# A nanobody on the strand-and-loop face of an S24 family peptidase

The surface this binder covers is a mixed one. Strands supply a greasy centre that includes phenylalanines, nearby loops add lysine, serine and aspartate, and a helical stretch brings lysine, aspartate, methionine and asparagine. A binder here has to bury oily side chains in the middle while satisfying polar and charged groups around them.

The target is an S24 family peptidase from Klebsiella pneumoniae, possibly a single domain of the full protein. The binder is a nanobody, which meets its target mainly through three loops, CDR1, CDR2 and CDR3. Structures and outcomes alike are computed, not measured: each effect comes from comparing the interface scores that a structure prediction model gives two designs. Whether any of these designs binds in reality is unknown.

Target sequence: MRDDGQLPRAAQVKSQDTDAFRIDVLDLVVSAGPGIVNQEFVEILHSVEYAPAEARHMFDGRKAENIRIINVRGDSMSGTIEPGDLLFVDISVKSFDGDGIYAFLYDDTAHVKRLQKMKDKLLVISDNKSYAAWDPIEKDEMNRVFVFGKVIGSMPQTYRKHG

Starting binder sequence: QVQLQESGGGLEQPGGSLRLSCATSGVDFSNAHMGWYRQAPGKQRELVATFLTNGSTDYADFVEGRFTISRDNAKNTVYLQMNGLRPEDTAVYYCHANVLIIELGRTEEYWGQGTQVTVSS

Structure prediction before any mutation:
């Protein structure tokens, strides 16, 4: 960026259109623990680009603009999602739409947990069984919940230094 | 800019009805929990009804089936139909929006200026 204050809103186009499948990585951390209050600014850190054929396979034909990559901290989902994994999140999913793993806000703290419907309550489950389950989220508490998106995949990151 | 403007308040007799409107601008209803709150003099502001992003509604116990929250997406307006009014319903009623901002990973709350509902005996 050379001069942010000079550009009108409608005149700015972020990236070139190509055959590339480009997913934004957000400076957003979700907790597989007691929750994280993200700082006052969450920005796009960078983008990850996938070949279209690879992306079609990995993301079941989802559009790139509906996918975000975020980070996980804590180990309450260990066995399924490990600390430091990248999470691929479908942000077009804006409410509970079936049992699965979700990134969500509860009272403005960010979490990643397994959600399961039980009658008119929402169970919040840690896959690491050394963690206690939450009390279920009641129907009258759902206004405290915002589904950020549904986790569609995760990717471990491993770096081994050889020098 | 998010703006919320209430209307439809006024003076009514017990057992009467009023329909409150909240005209919104700058709100994407797919990313917002909408609600009505009320505040009587000397009391804390309290939740009356919510309309969640997925269309689910919920009501405070004191509503006892008398009020209905609804949303008209085409008019960018949220309503509170109030029937069976009682003197204890006398309060300033506020429209509320709690909006998810995905790029910020958080929510922002917005309030209208309020509309007075008075139920006289």

Numbering runs sequentially along each chain and follows no antibody scheme.

## The starting interface

In the starting model, CDR3 of the binder supplies most of the oily contact. Leu100 sits against the target's Leu105 and Phe146, Ile102 against Ile91 and Phe148, and Asn98 against Phe146. Thr107 also rests on Phe146 and hydrogen-bonds to Asp108 through both its side chain and its backbone, while Arg106 bonds to the backbone of Glu40.

In CDR1, binder His33 lies against the target's Asn143 and Phe146 and bonds to the backbone of Val145. Asn31 hydrogen-bonds to Lys94, which Ser30 also touches. In CDR2, Leu52 covers Met142 and Asn143, and Asn54 meets Ser95.

## Ile102→Val

The Ile102→Val variant, in CDR3, scores level with the starting design, which stays the best design so far. Ile102 touches the target's Ile91 and Phe148; Val102 keeps Phe148 but loses Ile91. Valine is slightly smaller and just as oily, which probably explains why so little changes.

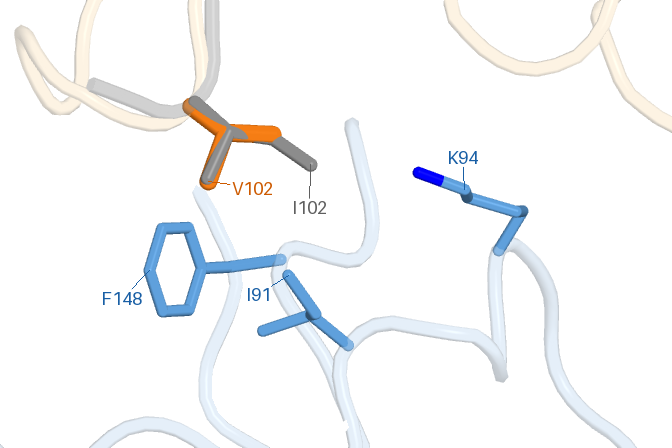
Ile102→Val on the binder, with the old side chain in gray, the new one in orange and the target's Ile91, Lys94 and Phe148 in blue. In every panel, a dashed line is a polar contact in that particular model; the text goes by what most predictions agree on, which may be fewer bonds.

## Asp58→Trp

With Asp58→Trp in CDR2, the variant scores below the best design so far and is set aside. Asp58 only grazes the target's Lys139 and Asp140, whereas Trp58 lies firmly against both. Elsewhere, binder Glu103 gains a backbone-to-backbone hydrogen bond with Val42, but Thr107 loses both of its bonds to Asp108. Those lost bonds may cost more than the added contact returns.

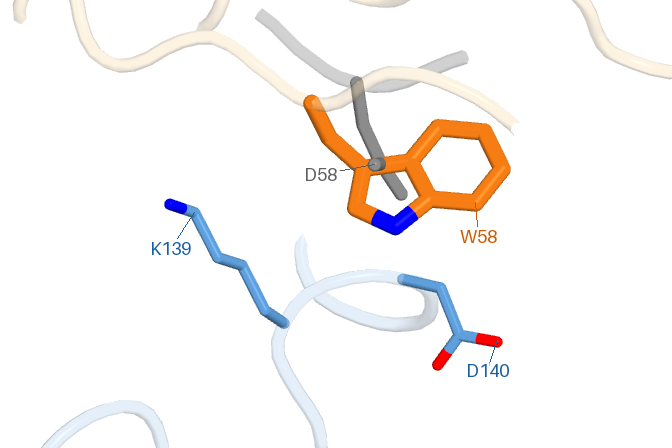
Asp58→Trp beside the target's Lys139 and Asp140.

## Leu100→Thr

Leu100→Thr, in CDR3, scores far below the best design so far, which is kept. Leu100 presses against the target's Leu105 and Phe146. For Thr100 the model finds no placement it can trust, so there are no new contacts to compare. Threonine is smaller and more polar than leucine, and is likely a poor substitute against such an oily patch.

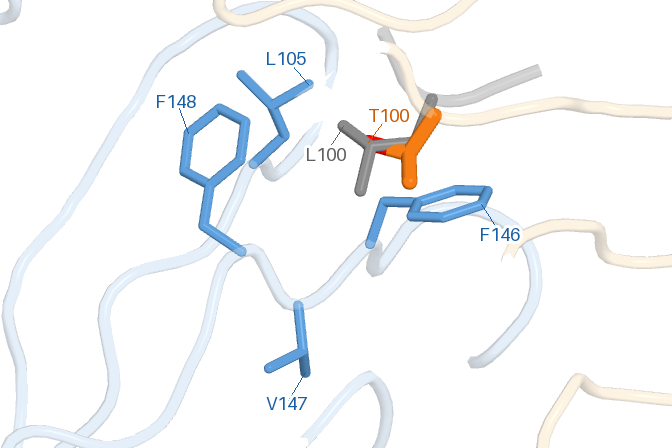
Leu100→Thr near the target's Leu105, Phe146, Val147 and Phe148.

## His33→Tyr

The His33→Tyr variant, in CDR1, is predicted to bind far more weakly than the best design so far and is not carried forward. His33 rests on the target's Asn143 and Phe146, and its side chain hydrogen-bonds to the backbone of Val145. Once again the model gives no dependable pose, so the fate of these contacts is unknown. Tyrosine is larger than histidine, and the site may not have room for it.

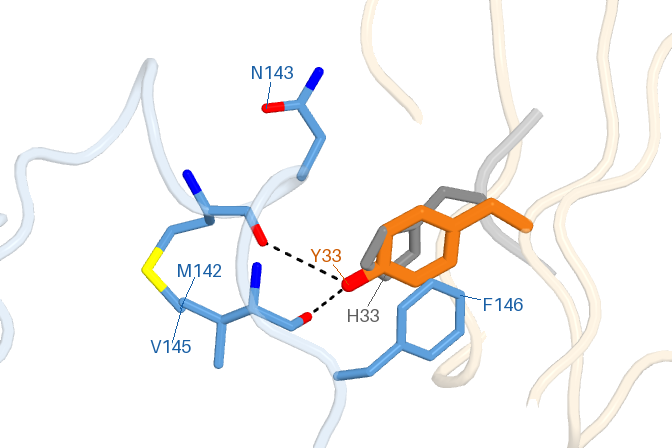
His33→Tyr near the target's Met142, Asn143, Val145 and Phe146.

## Thr53→Val

Thr53→Val, in CDR2, scores above the best design so far and takes its place, so the next variant is built with Val53. Thr53 makes only light contact with the target's Lys94 and Phe146; Val53 settles more fully against Lys94. Valine has no hydroxyl group, and its oilier side chain probably suits the long carbon chain of the lysine better.

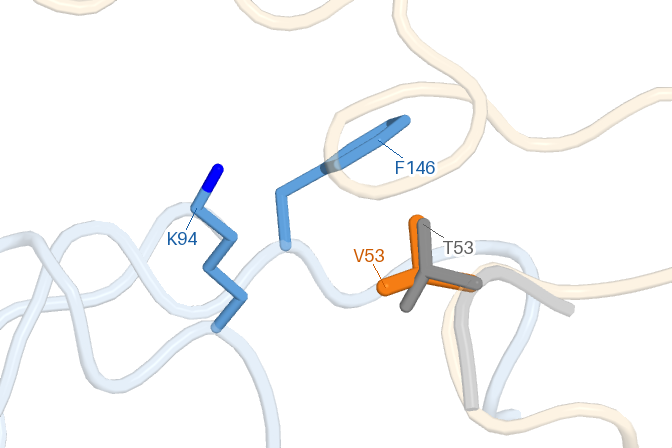
Thr53→Val beside the target's Lys94 and Phe146.

## Ala32→Trp

Ala32→Trp, in CDR1, drops the score far below the best design so far, and the substitution is discarded. Ala32 lightly brushes the target's Phe146, but Trp32 finds no lasting contact of its own. Around it, Val53 comes away from Lys94 and Ile102 from Ile91, while Asn54 gains contact with Ser95 and Asp58 with Lys139. The likeliest reason is size: tryptophan is far bulkier than alanine and may disturb its neighbours.

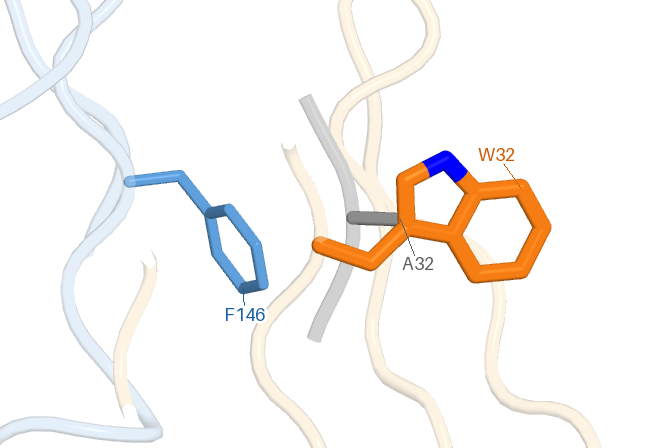
Ala32→Trp near the target's Phe146.

## Thr107→Ile

The Thr107→Ile variant, in CDR3, is predicted to bind more weakly than the best design so far, which remains in place. Thr107 hydrogen-bonds to the target's Asp108 and rests on Phe146. Ile107 keeps Phe146 and adds contact with Leu105 and Asp107, but the bond is gone. Isoleucine's side chain cannot hydrogen-bond, and the extra oily contact apparently does not make up for that.

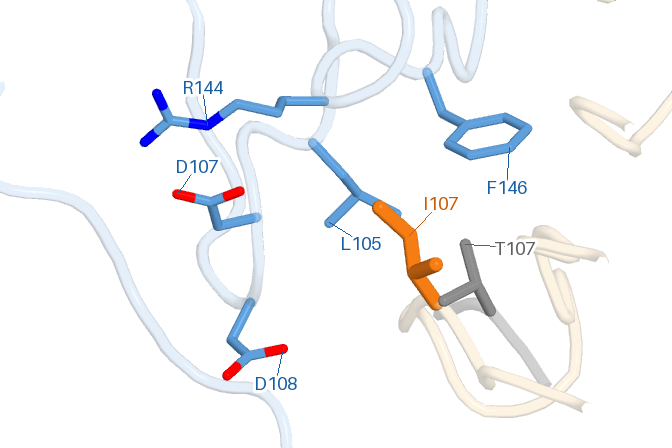
Thr107→Ile near the target's Leu105, Asp107, Asp108, Arg144 and Phe146.

## Asp58→Asn

Asp58→Asn, in CDR2, leaves the score about where it was, and the best design so far is unchanged. Asp58 has slight contact with the target's Asp140, while Asn58 forms a hydrogen bond to Lys139. Asparagine is close to aspartate in size but carries no charge, so the new bond may be offset by a weaker charge attraction to the lysine.

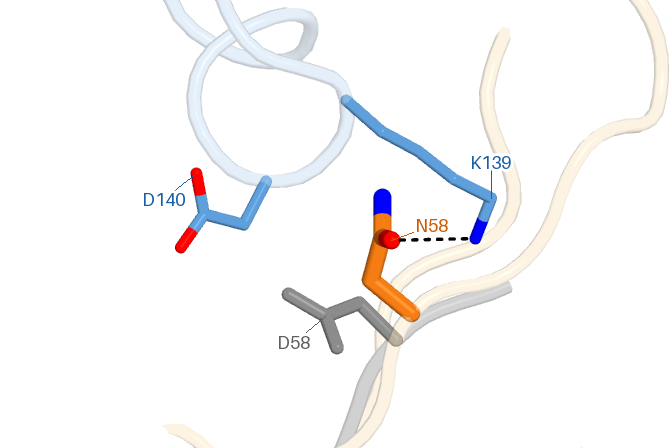
Asp58→Asn beside the target's Lys139 and Asp140.

## Ala32→Ser

With Ala32→Ser in CDR1, the variant ranks on a par with the best design so far and does not replace it. The contact is the same before and after, a light brush against the target's Phe146. Serine is nearly as small as alanine, and its hydroxyl group gains no recorded partner on the target.

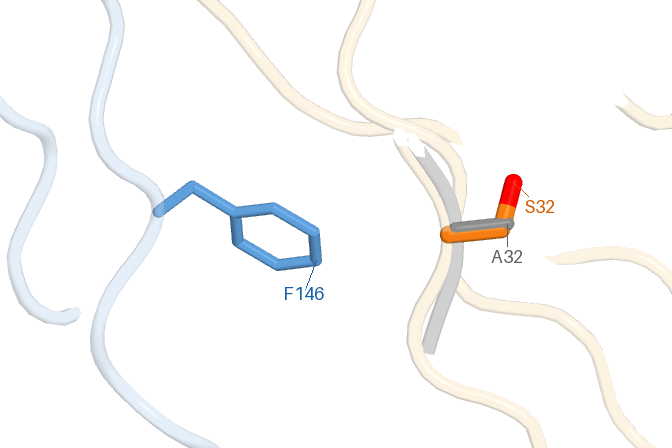
Ala32→Ser near the target's Phe146.

## Ser30→Phe

Ser30→Phe, in CDR1, makes no real difference to the score, and the best design so far stands. Ser30 sits against the target's Lys94, yet the much larger Phe30 touches that residue only faintly. In CDR3, Ile102 also loses Ile91. The level score suggests that neither contact matters much to the prediction.

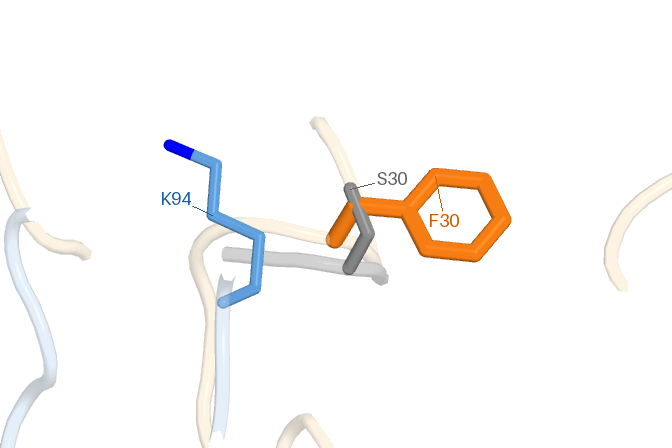
Ser30→Phe beside the target's Lys94.

## Leu52→Met

The Leu52→Met variant, in CDR2, comes out even with the best design so far, which is retained. Both side chains cover the target's Met142 and Asn143. Leucine and methionine are similar in size and both oily, so an even result is what the chemistry would suggest.

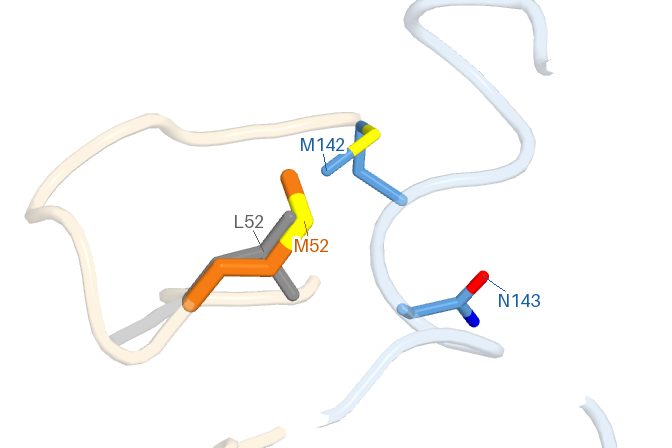
Leu52→Met over the target's Met142 and Asn143.

## Leu52→Tyr

Leu52→Tyr, at the same CDR2 position, scores below the best design so far and is dropped. Tyr52 still rests on the target's Met142 and Asn143, and binder His33 even gains a hydrogen bond to the backbone of Met142. The contacts therefore do not explain the loss. Tyrosine's greater bulk is one possible cause.

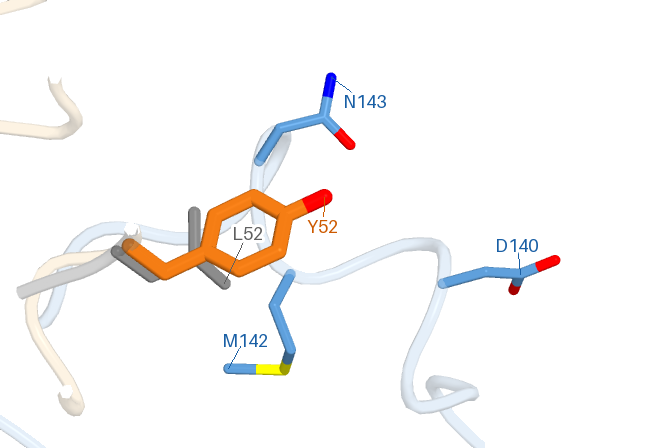
Leu52→Tyr near the target's Asp140, Met142 and Asn143.

## Ile102→Met

Ile102→Met, in CDR3, is predicted to bind more tightly than the best design so far and replaces it; Met102 now joins Val53. Ile102 touches the target's Ile91 and Phe148. Met102 keeps Phe148 and exchanges Ile91 for Leu26, while in CDR2 Asp58 gains contact with Asp140. Methionine is as oily a fit as this patch seems to need, and its longer, unbranched side chain may help it reach Leu26.

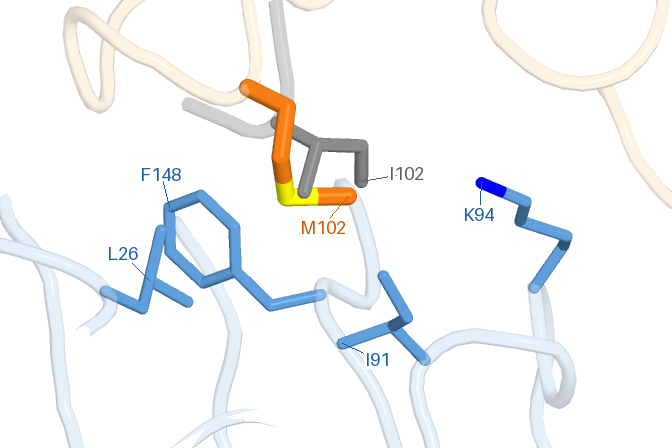
Ile102→Met near the target's Leu26, Ile91, Lys94 and Phe148.

## Leu104→Tyr

Leu104→Tyr, in CDR3, puts the variant far below the best design so far, and it goes no further. Leu104 lightly touches the target's Val30 and Ser31; Tyr104 has an equally light touch on Phe41 instead. Met102 loses Leu26. Three binder residues gain contacts: Thr50 with Asn143, Asn54 with Ser95, and Asn98 through a hydrogen bond to the backbone of Asn143. These do not rescue the score, perhaps because tyrosine is too bulky for leucine's place.

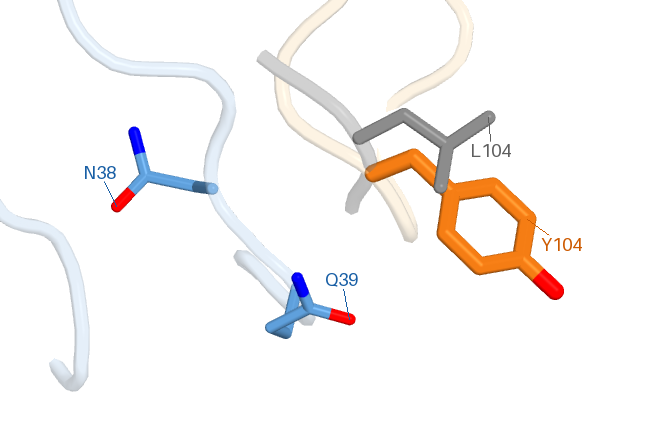
Leu104→Tyr near the target's Asn38 and Gln39, with the old binder laid onto the new pose.

## Ser56→Phe

The Ser56→Phe variant, in CDR2, scores below the best design so far, which is kept. Neither Ser56 nor Phe56 holds any steady contact with the target. The recorded changes lie elsewhere: Asp58 loses Asp140 and Met102 loses Leu26. Those losses fit the lower score, but how a residue outside the interface brings them about is unclear.

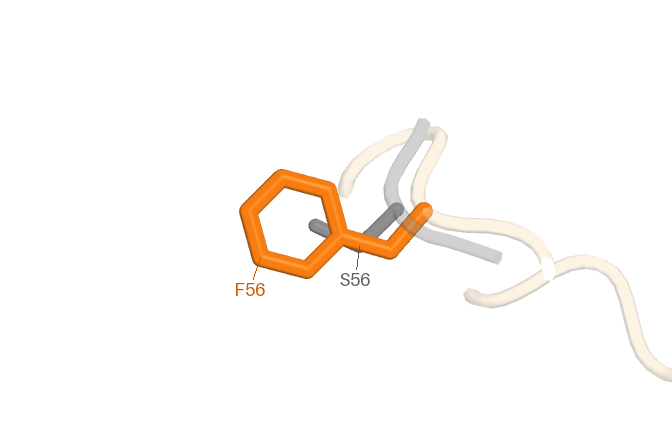
Ser56→Phe on the binder, with no target residue close enough to be drawn.

## Asn54→His

Asn54→His, in CDR2, is predicted to bind more weakly than the best design so far and is left out. Asn54 only skims the target's Ser95, whereas His54 lies against both Ser95 and Lys94. More contact, then, comes with a lower score. Histidine can carry a positive charge, which would be unwelcome next to a lysine, though this is only a possible reason.

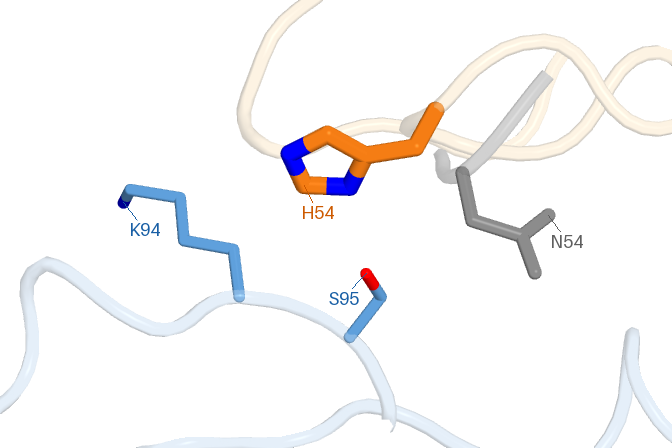
Asn54→His beside the target's Lys94 and Ser95.

## Ala32→Pro

With Ala32→Pro in CDR1, the variant scores level with the best design so far, which is not displaced. The binder shifts on the target, and Pro32 leaves Phe146 to rest on Lys94. Asn31 loses its hydrogen bond to Lys94, Leu52 trades Asn143 for Lys139, and Asp58 loses Asp140. Val53 gains Met142 and a backbone-to-backbone hydrogen bond with Phe96. Gains and losses seem to balance.

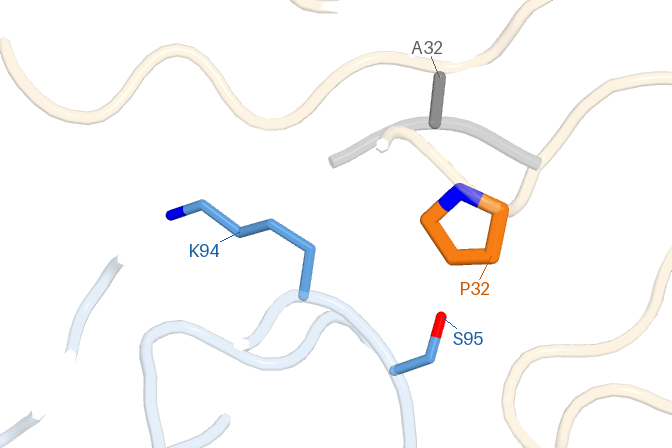
Ala32→Pro near the target's Lys94 and Ser95, with the old binder laid onto the new pose.

## Thr107→Asp

Thr107→Asp, in CDR3, scores far below the best design so far and is rejected. Thr107 hydrogen-bonds to the target's Asp108 and rests on Phe146. Asp107 keeps Phe146 but sets one negative charge close to another, and their repulsion is the likely cause. Leu100 also loses Leu105 and Met102 loses Leu26, while Thr50 gains Asn143, Asn54 gains Ser95 and Asp58 gains Lys139.

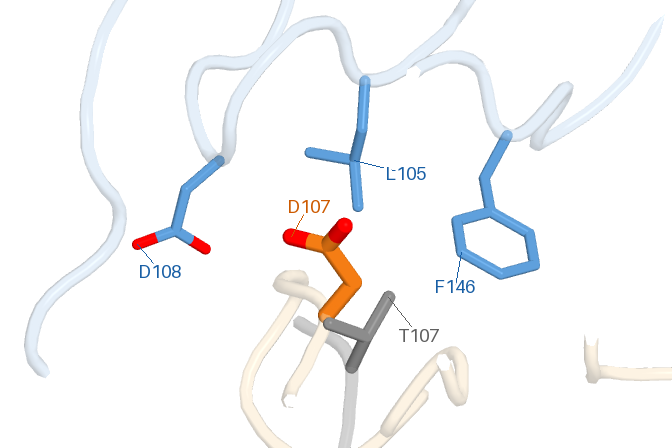
Thr107→Asp near the target's Leu105, Asp108 and Phe146.

## The resulting design

The overall best design carries two substitutions, Thr53→Val and Ile102→Met, and scores far above the starting design. Its modelled interface earns only moderate confidence.

Final binder sequence: QVQLQESGGGLEQPGGSLRLSCATSGVDFSNAHMGWYRQAPGKQRELVATFLVNGSTDYADFVEGRFTISRDNAKNTVYLQMNGLRPEDTAVYYCHANVLIMELGRTEEYWGQGTQVTVSS

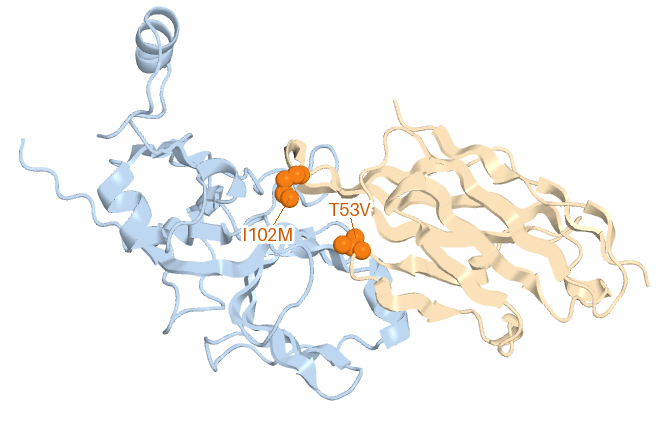
The whole final complex, with the target in pale blue, the binder in pale orange and the side chains that differ from the start shown as orange spheres.

## What this target wants from a binder

The predictions favor an oily CDR3 core. Position 100 holds leucine against Leu105, Phe146 and Phe148 of the target, and threonine there fares very badly. Position 102 accepts isoleucine or valine about equally, but methionine does better, in contact with Leu26 and Phe148.

At position 107, the predictions favor a small side chain that can hydrogen-bond to Asp108 while touching Phe146. Isoleucine cannot make the bond, and aspartate adds a clashing charge. His33 appears valuable for its contacts with Asn143, Phe146 and the backbone of Val145, although tyrosine is the only alternative tried.

In CDR2, valine at 53 is favored over threonine beside Lys94, and position 52 takes leucine or methionine but not tyrosine. Position 58 tolerates aspartate or asparagine. Position 32 in CDR1 accepts alanine, serine or proline, all of them small.

The clearest thing to avoid is added aromatic bulk. Tryptophan at 32 or 58, tyrosine at 33, 52 or 104, and phenylalanine at 56 all lower the score; only phenylalanine at 30 is neutral. Extra contact is no guarantee either, since Trp58, His54 and Ile107 all touch more of the target and still score lower. Asn31 and Asn98 also meet the target in the final model, but neither is varied here, so their importance remains open.